# Reading an Antibody Interface on TsaE, One Variant at a Time

## The target and its site

The target is TsaE, the tRNA threonylcarbamoyladenosine biosynthesis protein, from a Bacteroidia bacterium. In bacteria, TsaE is an ATP-binding protein that helps make a modified base found in certain tRNAs.

Target sequence: MESKLVYKNLDELPVVAEKILNFANGCKVFAFYGELGTGKTTIIKAICEYLHVTDQTSSPSFNILHEYVTQNNTPIYHFDFYRIKNLNEVYDLGFENYINGENYCFIEWPQNMEQLLDVKNVKIEINVEDEQRVLMLSL

The binder is an antibody Fv, a heavy-chain variable domain (H:) paired with a light-chain variable domain (L:). Residues are numbered sequentially along each chain; target residues carry no prefix.

Starting design: VH: DVQLQESGPGLVKPSQSLSLTCSVTGYSITSGVMWNWIRQFPGNKLEWMGYITNKGSTRYNPSLKNRVSITRDTSKNQFFLKLNSVTAEDTARYYCTRDLLGFDYWGQGTLVTVSA VL: DIVMTQSQKFMSTSVGDRVSITCKASQNIYNDVAWYQQKPGQSPKLLIYSASNRYTGVPDRFTGSGSGTDFTLTINNMKSEDLADYFCQQDLIILYTFGAGTKLELK

Computed backbone of the complex, before any changes:
Amino acid sequence: MESKLVYKNLDELPVVAEKILNFANGCKVFAFYGELGTGKTTIIKAICEYLHVTDQTSSPSFNILHEYVTQNNTPIYHFDFYRIKNLNEVYDLGFENYINGENYCFIEWPQNMEQLLDVKNVKIEINVEDEQRVLMLSL
Amino acid sequence: DVQLQESGPGLVKPSQSLSLTCSVTGYSITSGVMWNWIRQFPGNKLEWMGYITNKGSTRYNPSLKNRVSITRDTSKNQFFLKLNSVTAEDTARYYCTRDLLGFDYWGQGTLVTVSA
Amino acid sequence: DIVMTQSQKFMSTSVGDRVSITCKASQNIYNDVAWYQQKPGQSPKLLIYSASNRYTGVPDRFTGSGSGTDFTLTINNMKSEDLADYFCQQDLIILYTFGAGTKLELK
Repeated sequence: MESKLVYKNLDELPVVAEKILNFANGCKVFAFYGELGTGKTTIIKAICEYLHVTDQTSSPSFNILHEYVTQNNTPIYHFDFYRIKNLNEVYDLGFENYINGENYCFIEWPQNMEQLLDVKNVKIEINVEDEQRVLMLSL
Repeated sequence: DVQLQESGPGLVKPSQSLSLTCSVTGYSITSGVMWNWIRQFPGNKLEWMGYITNKGSTRYNPSLKNRVSITRDTSKNQFFLKLNSVTAEDTARYYCTRDLLGFDYWGQGTLVTVSA
Repeated sequence: DIVMTQSQKFMSTSVGDRVSITCKASQNIYNDVAWYQQKPGQSPKLLIYSASNRYTGVPDRFTGSGSGTDFTLTINNMKSEDLADYFCQQDLIILYTFGAGTKLELK
């Protein structure tokens, strides 16, 4: 299953987040592919806002893993693998426990650790064309 | 600015292959959009055939999956349609298109007739 | 596959009329509908994207509306140059599908 979503203005992001979550059909692991500055973090924050995130907590690996808390006290995990140098950093996080768990996982730069992403996940490729954000979704 | 132009043989015999070229000017096919082939049958029905992305990945209409391939030559800024084992039912006007907000640029279309 | 249904194959109209062309999707597609105009001997031309946004250069007498499954293209103050075939297309699921078209004709 594949879908294309396009947006230009930030006020469209609540609908974009809804469409992404409905496309996921219960899948909670999301992998975001795109160059620096394409808006990966912006979309993740929009999804978190749709999920009613109220707080961000510190994590032991604060440059790689960000943890958010929803109004129902459930965690949401946001990984940024841009700066990882080797896979041991990912193993040391216990990454497998997060993606095999029951909570949302949003992953930036998954190509830096692709072989460890061995669960069903929503792939989101982001490109910018003519001032539009073009999102290609696949399961 | 952006222009698409289809070219290729207008007459093809049954069981042979149909081959078309889309020449693109004013925009690079390696940019972040999808490049598509759409055909229009007698009676005006439109059918999406498939695309090739800026990165060279392809997707095809399942009804055509075993017969269709889309390729490209980035040095010539062209992409191609090949449709194998054609029958009279493949007689249509064939368009190449750019997909961004929708199919916003279309070639003029080329009529392909499949006849003995 | 998402089926796009245009129940009216032909519509008779007059210059100056307000004309509404309908399109129904077989499932929820949010606002992900595009409308195309095709004049005889020409390629389709994008009019409306995302249900209600006019593409660049499209006159403001063309308006799109609807969401979910029911969509409408409206032409206010119909002109003779608007006599054409009109197609809707779902833009949500990559296996893109089109309506069968609606032809506008003069009375």

All structures here are modelled, and the direction of every change in binding is a computed prediction that no experiment has confirmed.

The site combines the target's first strand (E2 to V6), a helix face (E18, K19, N22, F23) and a neighbouring stretch from E129 to M136. It is rich in charge, with oily patches between. In the starting model, the heavy chain covers E129, D130 and M136 and the light chain covers the helix, while both reach E2 and K4. H:R59 pairs with E2, H:R98 with D130, L:D32 with K19, and both H:D99 and L:D91 with K4.

Each variant below is compared with the parent, meaning the best design so far.

## CDR-L3 and the tip of CDR-H3

The first variant carries two CDR-L3 substitutions, L:D91N/L:I93T. What this pair does to binding is, by prediction, weaken it severely, so the parent stays. In the parent, L:D91 forms a salt bridge with K4 and L:I93 only grazes E2. The model of the variant is too uncertain to read new contacts from. Asparagine lacks the charge that pairs with K4, which may contribute, but the two changes cannot be separated here.

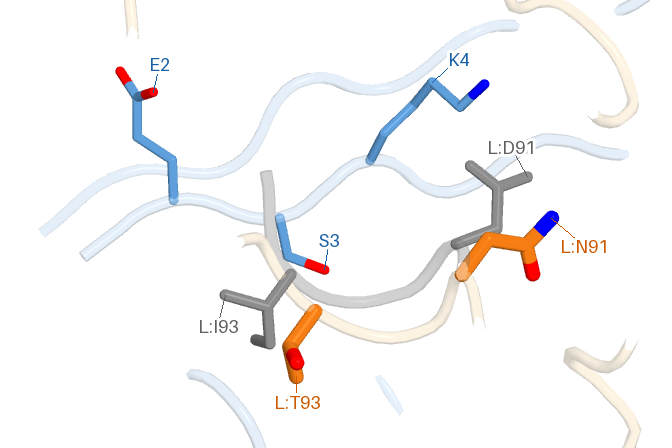
Close-up of L:D91N and L:I93T near E2, S3 and K4, with old side chains in gray, new ones in orange and target residues in blue. Dashes in these pictures mark polar contacts in a single prediction; some don't hold up in repeat predictions, and the text doesn't count them.

Next comes H:G102N, in CDR-H3. Tagged H:G102N, the binder is predicted to bind the target far less readily, and the parent is retained. H:G102 has only a marginal contact with K4, and the variant's interface is not modelled reliably. Glycine has no side chain, so one possible reading is that the loop has little room for a larger residue here.

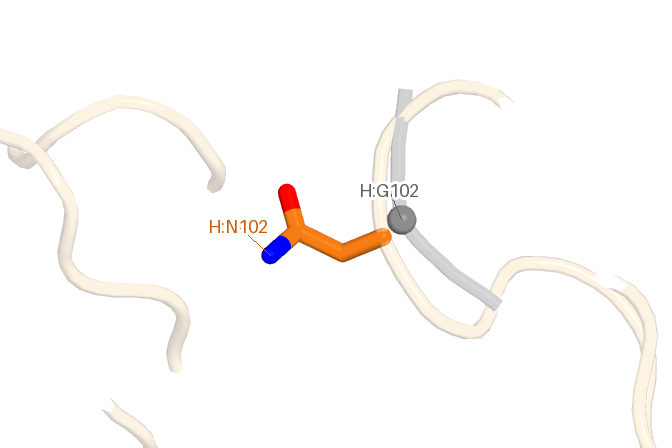
Close-up of H:G102N, with no target residue close enough to be drawn.

L:I93Y returns to CDR-L3. Predicted binding by the L:I93Y variant surpasses that of the parent, and it becomes the new parent. Where isoleucine merely brushed E2, tyrosine packs against M1. Elsewhere, H:V33 now packs on V134, and the backbone of L:L92 hydrogen-bonds with the backbone of K4. The larger aromatic side chain probably helps by covering more of the target's oily N-terminal end.

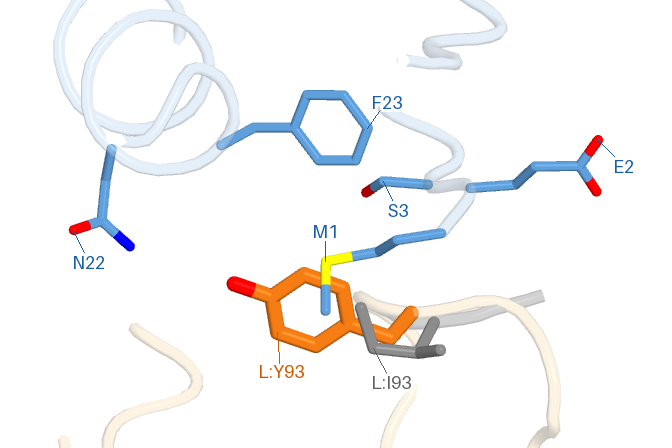
Close-up of L:I93Y beside M1, E2, S3, N22 and F23.

## CDR-L1 against the helix

L:Y30F removes one hydroxyl group from a CDR-L1 side chain lying on the helix. The L:Y30F variant's affinity for the target is estimated to be higher than that of the parent, so phenylalanine is carried forward. Tyrosine packs on E18, K19 and N22 and also hydrogen-bonds to N22; phenylalanine keeps all the packing and gives up the hydrogen bond. The likely lesson is that the aromatic ring matters more here than the polar group.

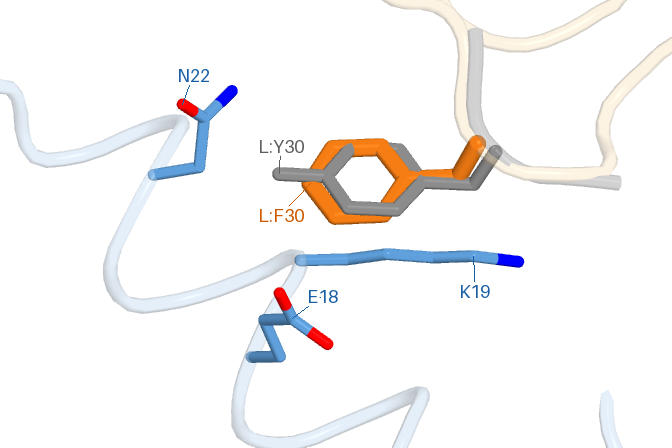
Close-up of L:Y30F on the helix residues E18, K19 and N22.

The next variant pairs L:D32E in CDR-L1 with L:I94K in CDR-L3. What this pair does to binding is predicted to be strongly harmful, and the parent is unchanged. L:D32 forms a salt bridge with K19, while L:I94 packs on E2, S3 and K4 and shares a backbone-to-backbone hydrogen bond with E2. No dependable arrangement emerges for either new side chain. Lysine does bring a positive charge close to K4, a plausible source of trouble, but the share owed to each substitution is unknown.

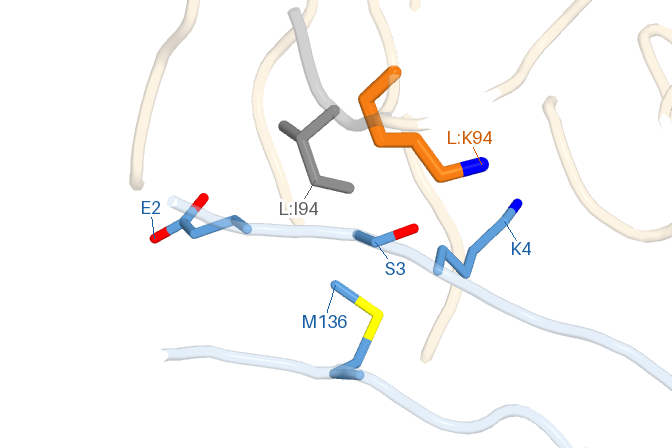
Close-up of L:I94K near E2, S3, K4 and M136.

## CDR-H2 and CDR-H1 on the strands

In CDR-H2, H:R59K exchanges one positively charged side chain for another. Tagged H:R59K, the binder is predicted to bind the target much as before, and arginine stays in the parent. Both residues pack on E2 and form a salt bridge with it. Keeping the charge appears to be enough to preserve this contact.

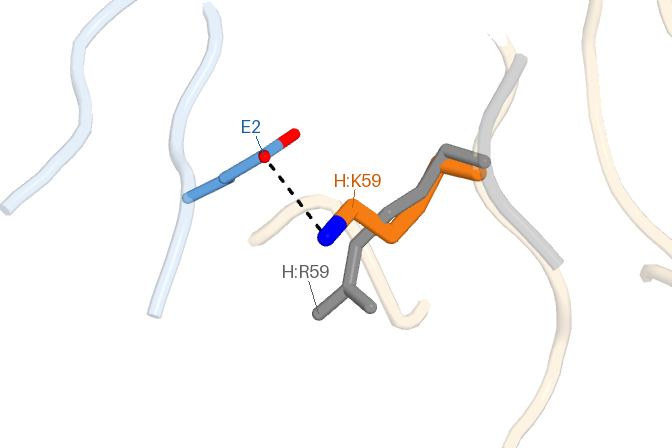
Close-up of H:R59K beside E2.

H:M34L is a swap between oily side chains in CDR-H1. Predicted binding by the H:M34L variant resembles that of the parent, which remains in place. Methionine and leucine both pack on K4 and M136. The salt bridge between L:D91 and K4 disappears from the model, yet the overall prediction barely moves. Similar size and oiliness probably explain why the exchange is tolerated.

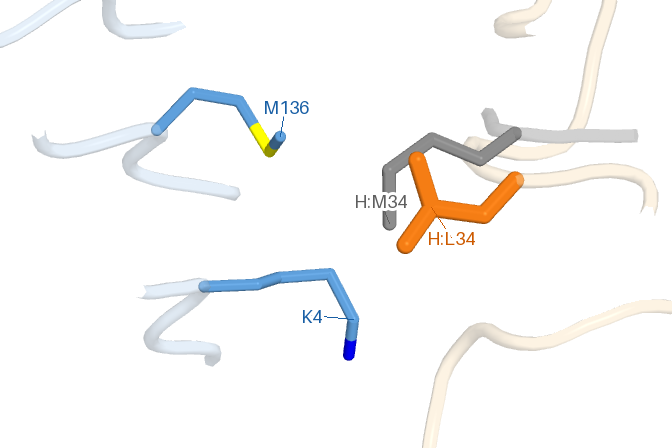
Close-up of H:M34L beside K4 and M136.

## The helix charge and the CDR-H1 core

L:D32G tests the acidic position in CDR-L1 by itself. The L:D32G variant's affinity for the target is estimated to be lower than that of the parent, so aspartate is kept. L:D32 pairs with K19; glycine has no side chain and makes no lasting contact with the target. L:L92 picks up packing on K19, but the salt bridge between L:D91 and K4 is also lost. Removing the negative charge opposite K19 is the likeliest cause.

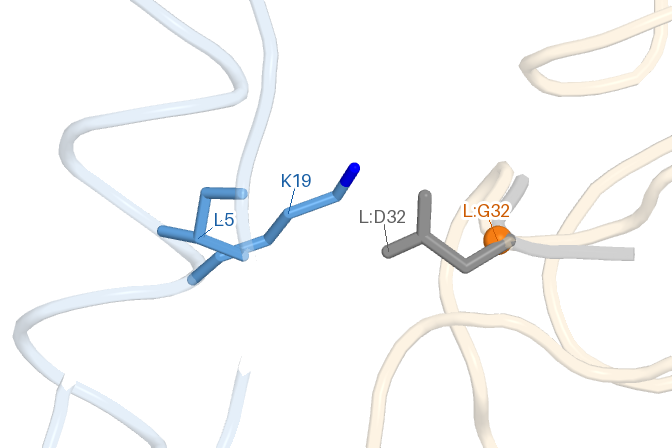
Close-up of L:D32G near L5 and K19.

H:M34I places a branched side chain at the CDR-H1 position already seen with leucine. What H:M34I does to binding is, by prediction, leave it about as it is, and the parent stands. Isoleucine still packs on K4 and M136, and H:D99 adds packing on K4. This fits the leucine result: the position seems to need an oily side chain of moderate size rather than one particular residue.

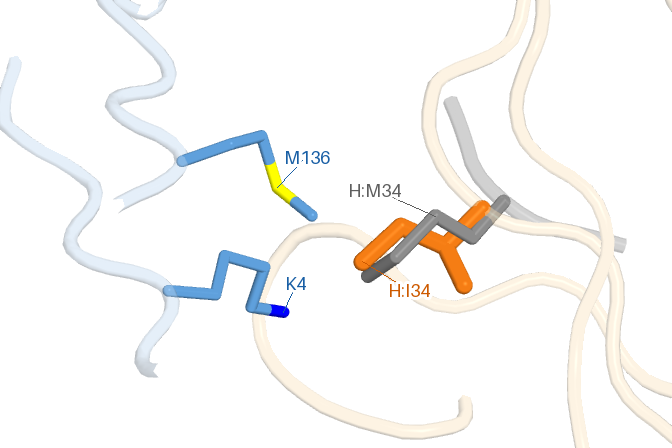
Close-up of H:M34I beside K4 and M136.

## CDR-H3 and CDR-H1 around K4 and E129

H:D99L replaces an acid in CDR-H3 with an oily residue. Tagged H:D99L, the binder is expected to bind the target about as well as before, and aspartate remains. The salt bridge from H:D99 to K4 gives way to packing of leucine on the same lysine, and H:Y27 gains a hydrogen bond to D130. Lysine has a long hydrocarbon portion as well as a charge, so packing may make up for the lost ion pair.

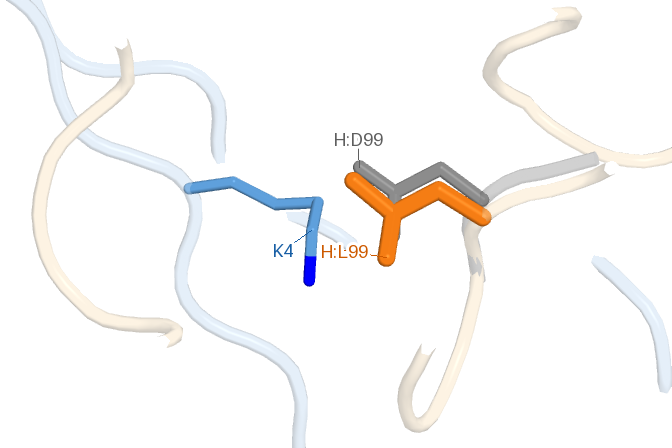
Close-up of H:D99L beside K4.

H:S31T adds a methyl group in CDR-H1. Predicted binding by the H:S31T variant resembles that of the parent, which is kept. Both serine and threonine sit at the margin of the interface, with only slight contact to E129. A small change in so peripheral a contact would be expected to matter little.

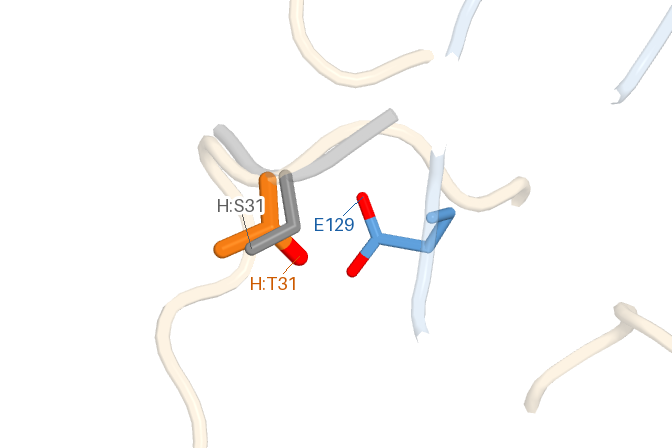
Close-up of H:S31T near E129.

H:D99M tries a longer, flexible oily side chain opposite K4. The H:D99M variant's affinity for the target is estimated to be close to that of the parent, and the parent does not change. Methionine, like leucine, packs on K4 in place of the salt bridge. H:L101 gains packing on V6, while L:D91 loses its salt bridge with K4. The close match with the leucine variant suggests that K4 accepts either an acid or an oily partner here.

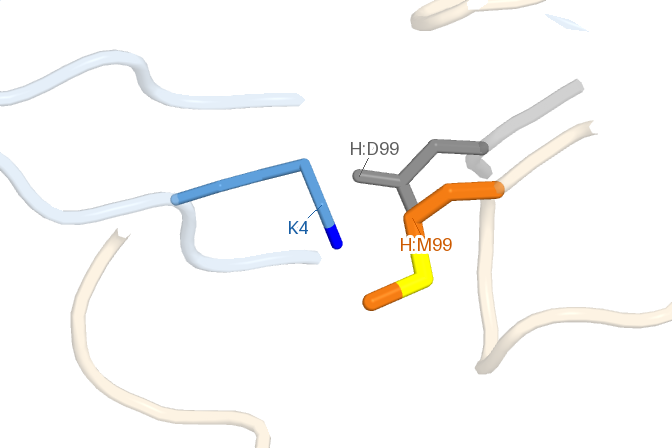
Close-up of H:D99M beside K4.

H:D99Y puts a bulky aromatic ring at the same position. What H:D99Y does to binding is predicted to be a severe weakening, so aspartate stays. The salt bridge with K4 is gone, and the model gives no trustworthy placement for the tyrosine. Since leucine and methionine are tolerated, loss of charge alone is a poor explanation; the size of the ring is a more likely one.

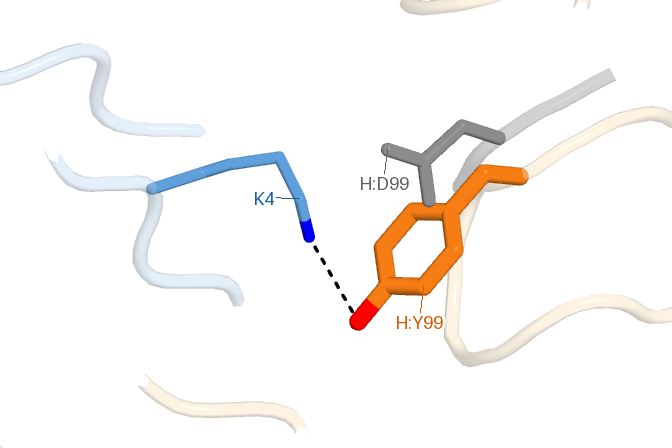
Close-up of H:D99Y near K4.

## CDR-L3 revisited

L:Y93L asks how much of the tyrosine at this position is needed. Tagged L:Y93L, the binder is predicted to bind the target less readily, and tyrosine is retained. L:Y93 packs on M1 and hydrogen-bonds to N22; leucine keeps the packing but cannot make that side-chain hydrogen bond. The salt bridge from L:D91 to K4 also vanishes. Tyrosine's mix of aromatic surface and polar group probably suits this spot better than a purely oily side chain.

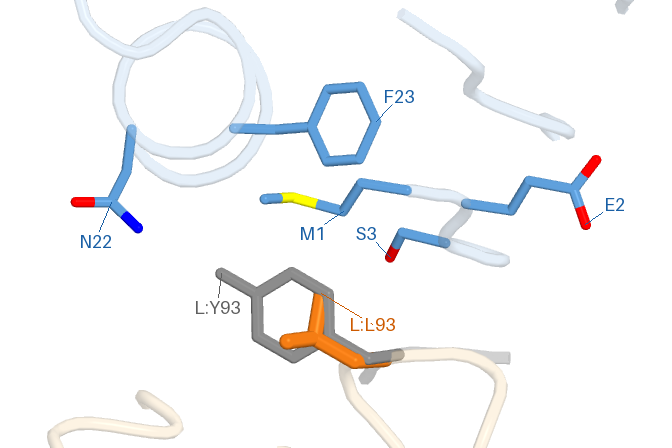
Close-up of L:Y93L beside M1, E2, S3, N22 and F23.

L:D91N now appears alone, in a parent that has tyrosine at L:93. Predicted binding by the L:D91N variant resembles that of the parent, which is left as it was. The salt bridge with K4 shrinks to a faint contact. H:D99 also pairs with K4 in the parent, which may be why neutralizing L:D91 costs so little. The result also hints that L:D91N was not the main problem in the earlier pair, though the surroundings differ.

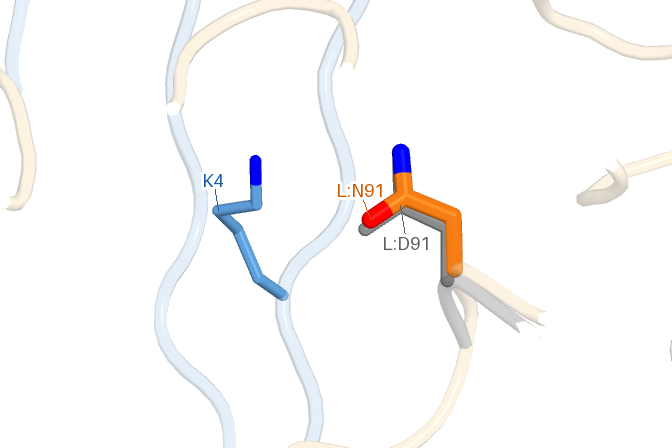
Close-up of L:D91N near K4.

## From CDR-H1 and CDR-H2 to CDR-H3

H:M34L/H:T53N joins a familiar CDR-H1 substitution to a new one in CDR-H2. The double variant's affinity for the target is estimated to be higher than that of the parent, and it becomes the new parent. H:L34 packs on K4 and M136 as methionine did, and neither threonine nor asparagine at H:53 makes a steady contact. L:Y93 gains packing on F23, while L:D91 loses its salt bridge with K4. H:M34L alone had made little difference, but H:T53N was not tested alone, so the gain belongs to the pair. The contacts do not clearly explain it.

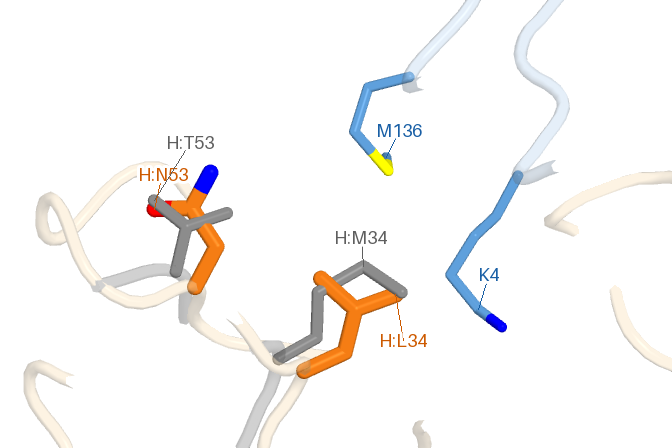
Close-up of H:M34L and H:T53N, with K4 and M136 drawn.

H:L100N places a polar side chain in the middle of CDR-H3. What H:L100N does to binding is, by prediction, weaken it, and leucine stays. The backbone hydrogen bond from position H:100 to K4 survives, but leucine's packing on E129 and D130 is lost. So are the hydrogen bond from H:Y51 to E2 and the salt bridge from H:R98 to D130. The smaller oily surface of asparagine is a likely contributor.

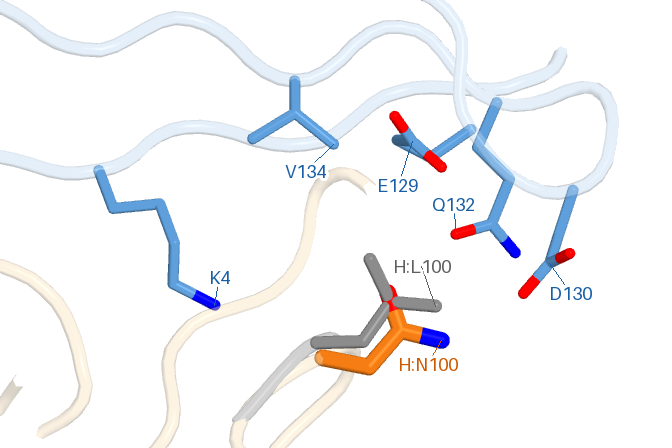
Close-up of H:L100N near K4, E129, D130, Q132 and V134.

The overall best design is therefore the parent carrying L:I93Y, L:Y30F and H:M34L/H:T53N. It is predicted to bind far better than the starting design.

Final design: VH: DVQLQESGPGLVKPSQSLSLTCSVTGYSITSGVLWNWIRQFPGNKLEWMGYINNKGSTRYNPSLKNRVSITRDTSKNQFFLKLNSVTAEDTARYYCTRDLLGFDYWGQGTLVTVSA VL: DIVMTQSQKFMSTSVGDRVSITCKASQNIFNDVAWYQQKPGQSPKLLIYSASNRYTGVPDRFTGSGSGTDFTLTINNMKSEDLADYFCQQDLYILYTFGAGTKLELK

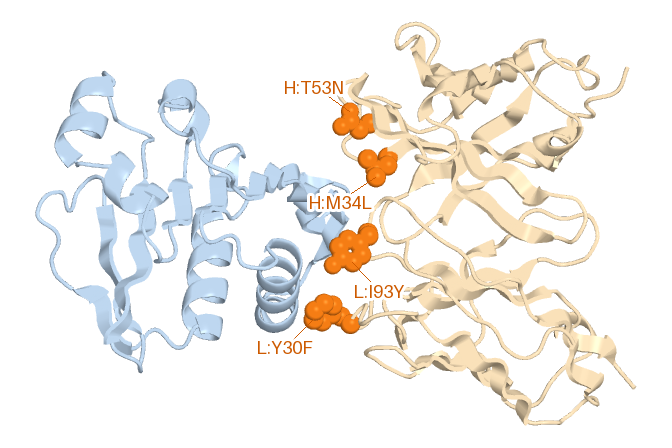
The whole final complex, with the target in pale blue, the binder in pale orange and the side chains that differ from the start shown as orange spheres.

## What this target wants from a binder

The predictions favor aromatic side chains on the light chain where it meets the helix and the N-terminus. At L:30, a ring against E18, K19 and N22 is preferred, even without a hydroxyl. At L:93, tyrosine does better than isoleucine or leucine, packing on M1 while reaching N22.

Charge should be matched to the target. An acid at L:32 suits K19, and a basic residue at H:59 suits E2, whether arginine or lysine. K4 is more forgiving: H:99 can be acidic or a flexible oily residue, but tyrosine is best avoided, and L:91 tolerates asparagine when L:93 is tyrosine.

Oily contacts hold the center. H:34 accepts methionine, leucine or isoleucine against K4 and M136, and H:100 favors leucine over asparagine. Asparagine at H:53 is supported only alongside leucine at H:34.

The predictions advise against replacing glycine at H:102 with asparagine. They also advise against the pairs L:D91N/L:I93T and L:D32E/L:I94K, although which member of each does the harm remains unresolved.